An arginine in a surface loop stood out in the binding site on hydroxyacylglutathione hydrolase GloC from a Candidatus Acetothermia bacterium. The starting nanobody met it with both backbone and side chains from CDR3. All structures and effects described here came from computer predictions of the interface, and none was measured.

Target sequence: MVFQVLETPGHTPGSVTFKSGGMLFTGDTLFAGSCGRTDFPGGDWRAMLASLKRLYELPGEFKVYPGHEWTTTLGDERRTNCFMRQALDEA

Starting nanobody: QVQLQESGGGLVQTGGSLRLSCKASGRTSSIFNMAWSRQAPGKQREFVASINWETGSTYYSGSVKGRFTVSRDNAKETVYLQMNDLKPEDSAVYYCAAYVYDPDGSYRYIYTYWGRGTQVTVSS

Predicted complex (target, then binder):
Amino acid sequence: MVFQVLETPGHTPGSVTFKSGGMLFTGDTLFAGSCGRTDFPGGDWRAMLASLKRLYELPGEFKVYPGHEWTTTLGDERRTNCFMRQALDEA
Amino acid sequence: QVQLQESGGGLVQTGGSLRLSCKASGRTSSIFNMAWSRQAPGKQREFVASINWETGSTYYSGSVKGRFTVSRDNAKETVYLQMNDLKPEDSAVYYCAAYVYDPDGSYRYIYTYWGRGTQVTVSS
Repeated sequence: MVFQVLETPGHTPGSVTFKSGGMLFTGDTLFAGSCGRTDFPGGDWRAMLASLKRLYELPGEFKVYPGHEWTTTLGDERRTNCFMRQALDEA
Repeated sequence: QVQLQESGGGLVQTGGSLRLSCKASGRTSSIFNMAWSRQAPGKQREFVASINWETGSTYYSGSVKGRFTVSRDNAKETVYLQMNDLKPEDSAVYYCAAYVYDPDGSYRYIYTYWGRGTQVTVSS
């Protein structure tokens, strides 16, 4: 299995997302219906928005595996996630 | 804990208007964003509109932009959704959501509270 590493900072400056085939391992960046908090030291909301926009713009459909909680799909999150919508408008 | 109570749903004719309200109570000082979502029978829940609690910035899905307005009452911890030019496709249960930072630091993600929903039905 080959993973591509996407830099998706926001929760931390070093946060990454692993992409392999139709899967995204989003760590503490994208969650079902939510995103990583940025109020801890090193967090950065503007970086989070840019990272969410990067994920939104990936071509195709992906199963999303967050660091915690429920899995989701990128298609569902594009449709339902308010932070991804905010990212499109502001990032 | 945050509790959310939606109201203002009902039956309205195509082209009509409704205003939904969502009252937040409990530990509301940690809210930084509130949103409206909706779910029609047999469909997945979808984002409708949101408002940033501090800045007042608003965001809309493409299907409602120009017809719906989200706003807040600074004094009452209440968010409104003004829905104009309603269409049968807008029929759904509308849910209010509040996005909070967990003050205990137990979660590394933004925690979400949901209301019980209010039904909107738009007749032809």

Numbering runs sequentially along each chain, without an antibody scheme. The arginine was target R37, on a stretch of loop (S34 to R37) that hydrogen-bonded to the binder's backbone. Nearby lay the target's H11, D28 and H68, and a helical face carrying C82, F83, Q86 and E90. The starting nanobody served as the first lead.

With A35->L and Y99->M, the predicted interface was much less stable than the current lead's. Binder A35 in CDR1 had only grazed target C82, while Y99 in CDR3 had rested against C82 and F83. The design had no reliable pose, so crowding by leucine and loss of the aromatic ring both remained possible causes.

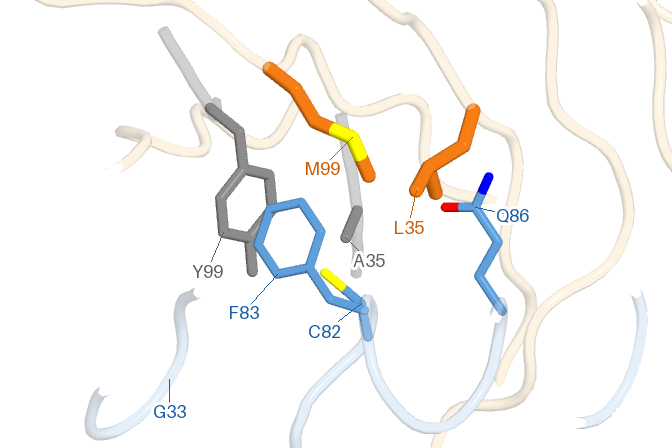
Y99->M and A35->L near target C82 and F83, with old side chains in gray, new ones in orange and target residues in blue. These views use one predicted model apiece and draw its polar contacts as dashes; the description keeps to bonds found in a majority of the models.

The binder with N33->S and I110->S was expected to bind far less avidly than the current lead. N33 in CDR1 had touched target F83. I110 in CDR3 had lain against target R37, W45 and F83, with backbone hydrogen bonds to S34 and C35. No dependable pose emerged, but two small polar serines plausibly left F83 poorly covered.

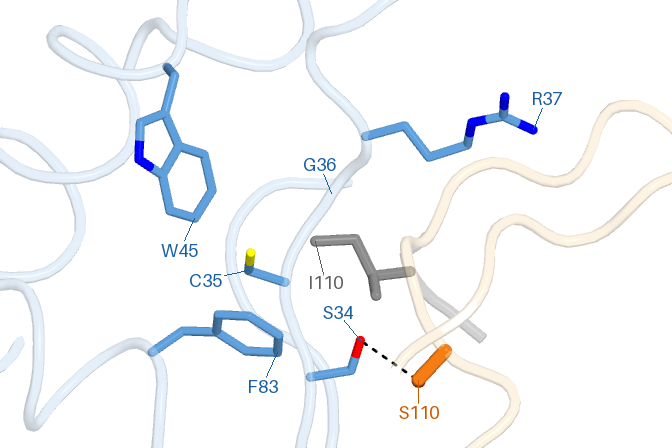
I110->S beside target R37, W45 and F83.

For the design with A35->Y and R108->E, computed binding was far weaker, and its placement was uncertain. R108 in CDR3 had contacted target H11 and formed a salt bridge with D28. Glutamate would put like charges together there, and tyrosine might not fit where A35 had skimmed target C82.

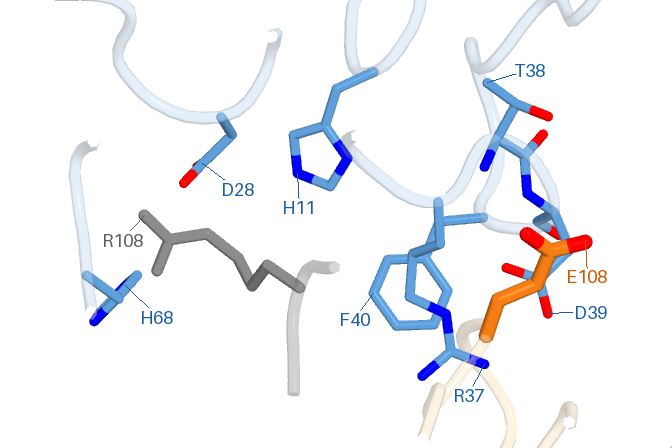
R108->E near target H11 and D28, with the variant laid onto the earlier design's pose.

N33->F with R108->D weakened the predicted interaction. This design again traded the salt bridge to target D28 for an acid, and it put a bulky ring where the binder's asparagine had met target F83. Without a trustworthy pose, charge repulsion was only a reasonable guess.

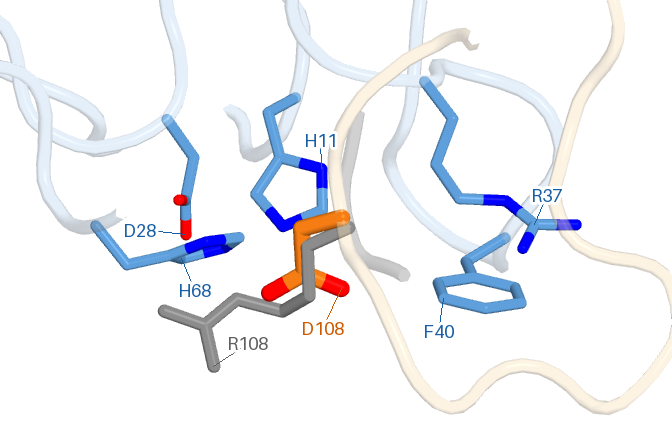
R108->D near target H11, D28 and R37.

The design with Y99->T and Y107->R probably bound much worse, going by the prediction, which found no settled pose. Threonine was likely too short to replace tyrosine against target C82 and F83. Y107 in CDR3 had hydrogen-bonded to target R37 through its backbone, which arginine could also do, though at the price of a positive charge close to R37.

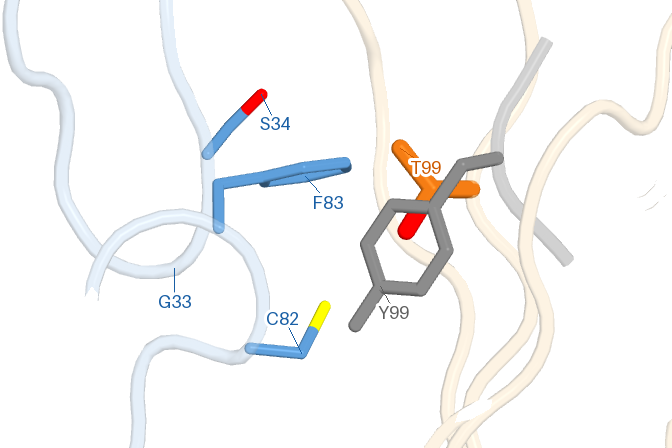
Y99->T beside target C82 and F83.

The Y101->I design was predicted to bind better, and it became the current lead. In CDR3, tyrosine had leaned on target R37 and D39, whereas isoleucine touched only D39. Binder Y59 in CDR2 also gained a hydrogen bond to target Q86. The ring was evidently dispensable, and the smaller side chain may have let the nanobody settle more comfortably.

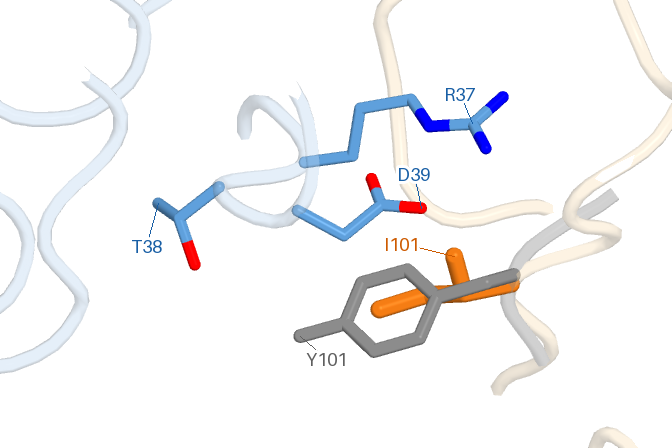
Y101->I beside target R37, T38 and D39.

After F32->I and Y99->R, the modelled interface was far less stable, with no well-defined pose. In the current lead, F32 in CDR1 lay against target W45 and F83, and Y99 against C82 and F83. The mutations thus took two rings off a largely nonpolar patch and added a charge.

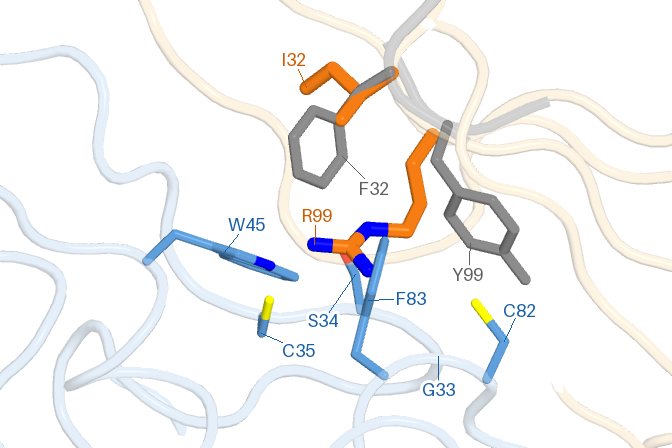
Y99->R and F32->I near target W45, C82 and F83, with the variant superimposed on the earlier design's pose.

With Y99->R alone, the binder was expected to bind much less avidly, and again it could not be placed with confidence. This mutation was therefore enough for a large loss, leaving the effect of F32->I unknown. A long, charged side chain seemed a poor match for target C82 and F83.

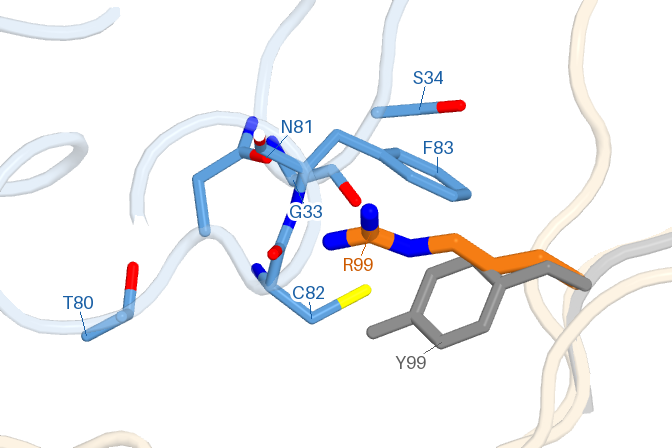
Y99->R near target C82 and F83, with the variant laid onto the earlier design's pose.

For R108->Q with Y111->I, computed binding was stronger, and both mutations were carried forward. Glutamine gave up the salt bridge to target D28 but stayed in contact with it, hydrogen-bonded to H11 and reached H68. The backbone bond to target R37 survived, and binder Y109 also came to rest on H68. Position 111 in CDR3 had no lasting contact before or after. A neutral amide seemed to suit the histidines, although an indirect contribution from I111 could not be excluded.

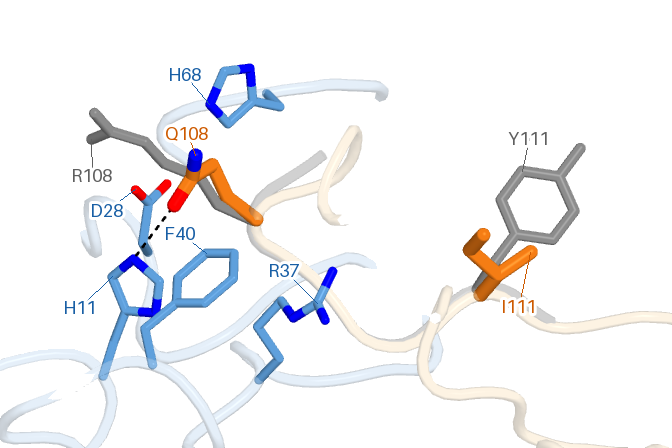
R108->Q and Y111->I, shown with target H11, D28 and H68.

N33->L with Q108->D greatly weakened the predicted interaction. Leucine only brushed target C82, F83 and Q86, where asparagine had sat against F83. Aspartate kept the backbone bond to target R37 and still touched H11, but lost the hydrogen bond to H11 and the contact with H68. It also brought its charge close to target D28, supporting the idea that acids were repelled here.

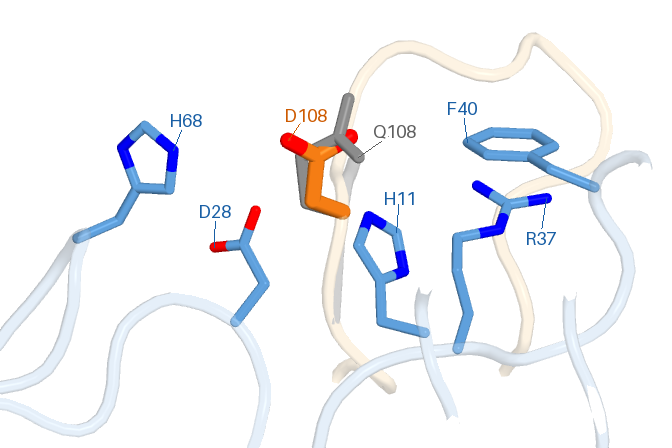
Q108->D beside target H11, D28 and H68.

The design with G105->Q and Q108->Y probably bound worse, according to the prediction. In CDR3, G105 had grazed target R37 and F40, and Q105 made a backbone hydrogen bond to R37. Y108 added contact with target F40 but lacked the hydrogen bond to H11, and binder Y109 lost touch with H68. The larger ring may have disturbed the fit around the histidines.

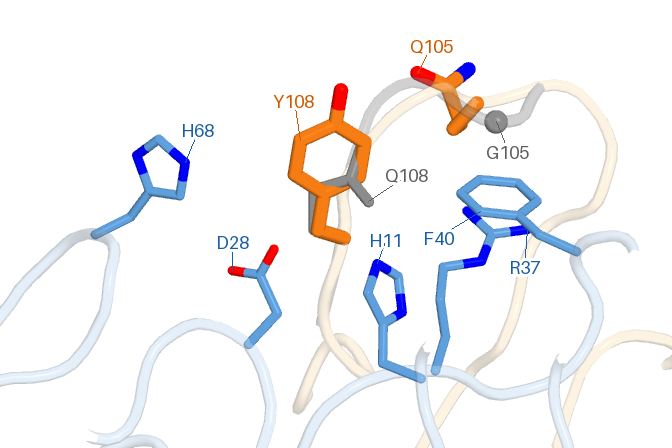
Q108->Y and G105->Q near target H11, R37, F40 and H68.

The design with Y59->F and Y99->E was predicted to bind far worse and gave no credible pose. Binder Y59 had lain along target Q86, D89 and E90, hydrogen-bonding to Q86 and E90, and phenylalanine lacked the hydroxyl for such bonds. Glutamate meanwhile put a charge where a ring had met target C82 and F83. Either change could have accounted for the loss.

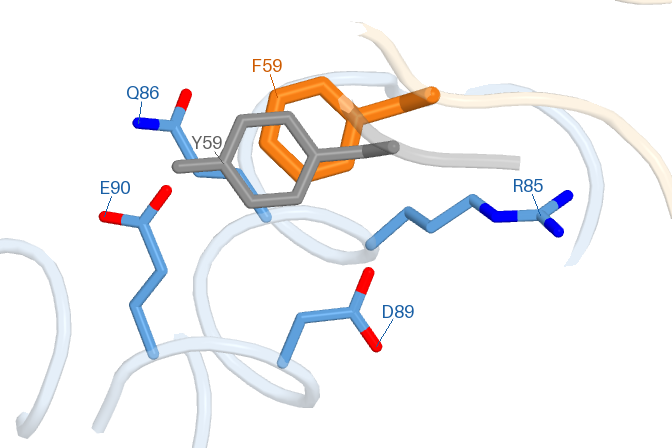
Y59->F beside target Q86, D89 and E90.

With Y99->F and Y107->H, the computed interface was less stable. F99 still rested on target C82 and F83, and H107 kept the backbone hydrogen bond to R37. The contacts did not explain the decline.

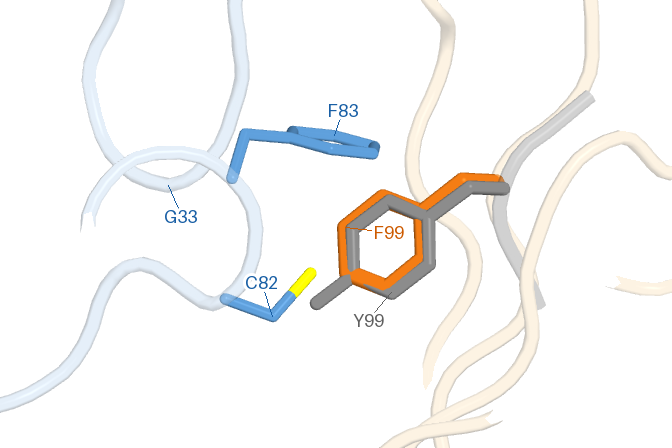
Y99->F beside target G33, C82 and F83.

The binder with D102->T and T112->P, both in CDR3, was expected to bind more avidly, and it became the current lead. T102 kept the backbone hydrogen bond to target R37 and added one through its side chain. T112 had skimmed target G33 and S34, while proline made no persistent contact. The gain could have come from the new bond or from proline stiffening the loop.

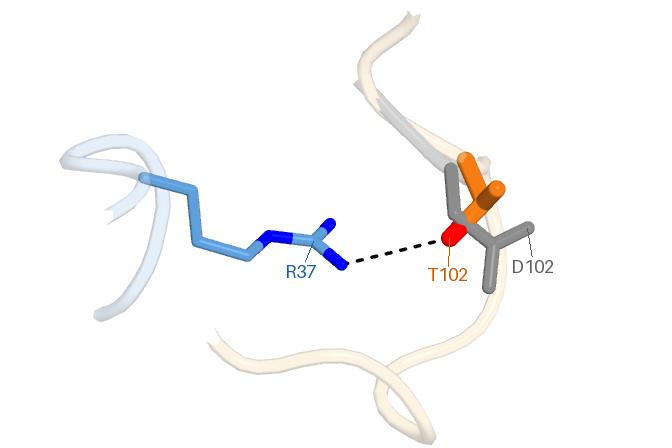
D102->T beside target R37.

For Y99->H with T102->D, predicted binding was stronger, and this design took over as the current lead. Histidine gave up contact with target C82 but stayed against F83 and hydrogen-bonded to the backbone of G33. The restored D102 kept only its backbone bond to target R37. Elsewhere, binder R45 in the framework met target T80, and P112 met S34. Since position 102 had lost a bond, the compact polar ring at 99 was the likelier source of the gain, though it was not tested alone.

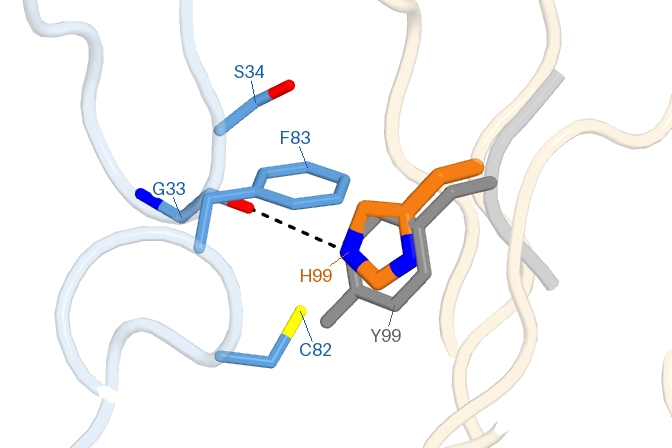
Y99->H beside target G33, C82 and F83.

N33->R weakened the modelled interaction. Arginine kept the contact with target F83, reached C82 and hydrogen-bonded to Q86, but binder Y59 lost its contact with target D89. The long side chain may have shifted the binder on the helix, at a cost the new contacts did not repay.

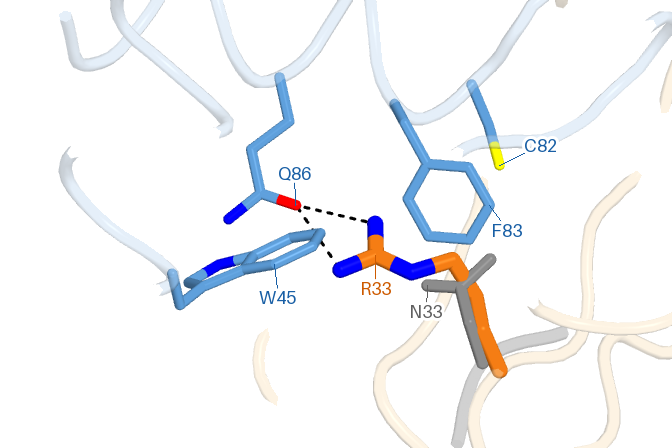
N33->R near target C82, F83 and Q86.

The design with Y107->E and P112->F probably bound much worse, judging by the prediction. E107 kept the backbone bond to target R37 and added a salt bridge to it, and binder G105 gained a backbone bond to R37 too. F112 lay on target G33, whereas proline had lain on S34. These contacts did not account for the drop, though losing the tyrosine ring or the proline's rigidity might have.

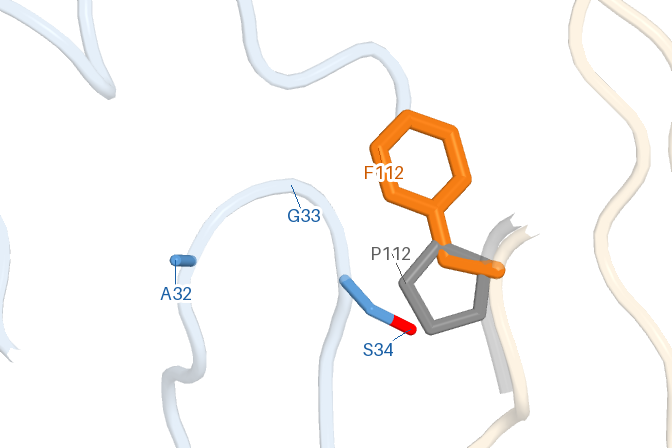
P112->F beside target A32, G33 and S34.

The best design overall carried Y99->H, Y101->I, R108->Q, Y111->I and T112->P, with D102 back as it began. It had a confidently modelled interface and was predicted to bind far better than the starting nanobody.

Final nanobody: QVQLQESGGGLVQTGGSLRLSCKASGRTSSIFNMAWSRQAPGKQREFVASINWETGSTYYSGSVKGRFTVSRDNAKETVYLQMNDLKPEDSAVYYCAAHVIDPDGSYQYIIPYWGRGTQVTVSS

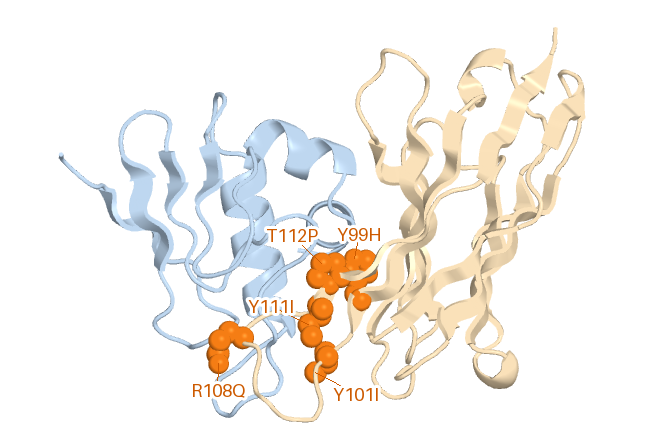
The whole final complex, with the target in pale blue, the binder in pale orange and side chains that differ from the start as orange spheres.

Overall, the predictions favored a CDR3 that held the target's S34 to R37 loop through backbone hydrogen bonds from binder positions 102, 107, 108 and 110. At 108, they favored a neutral amide able to bond to target H11, with Y109 alongside on F31, H68 and E69. At 99, they favored a ring against target F83, and the best design used a histidine that also reached the G33 backbone. Isoleucine was preferred to tyrosine at 101. The best design also kept binder F32 and N33 on target F83, Y59 bonded to Q86 and E90, framework Q44, R45 and F47 around R79 and T80, and P112 on S34.

The predictions argued against arginine at binder positions 33 and 99. Less directly, because the mutations came in pairs, they disfavored acids or tyrosine at 108, other non-aromatic residues at 99, other replacements of N33 and bulk at 35. Extra hydrogen bonds or salt bridges did not by themselves guarantee better predicted binding.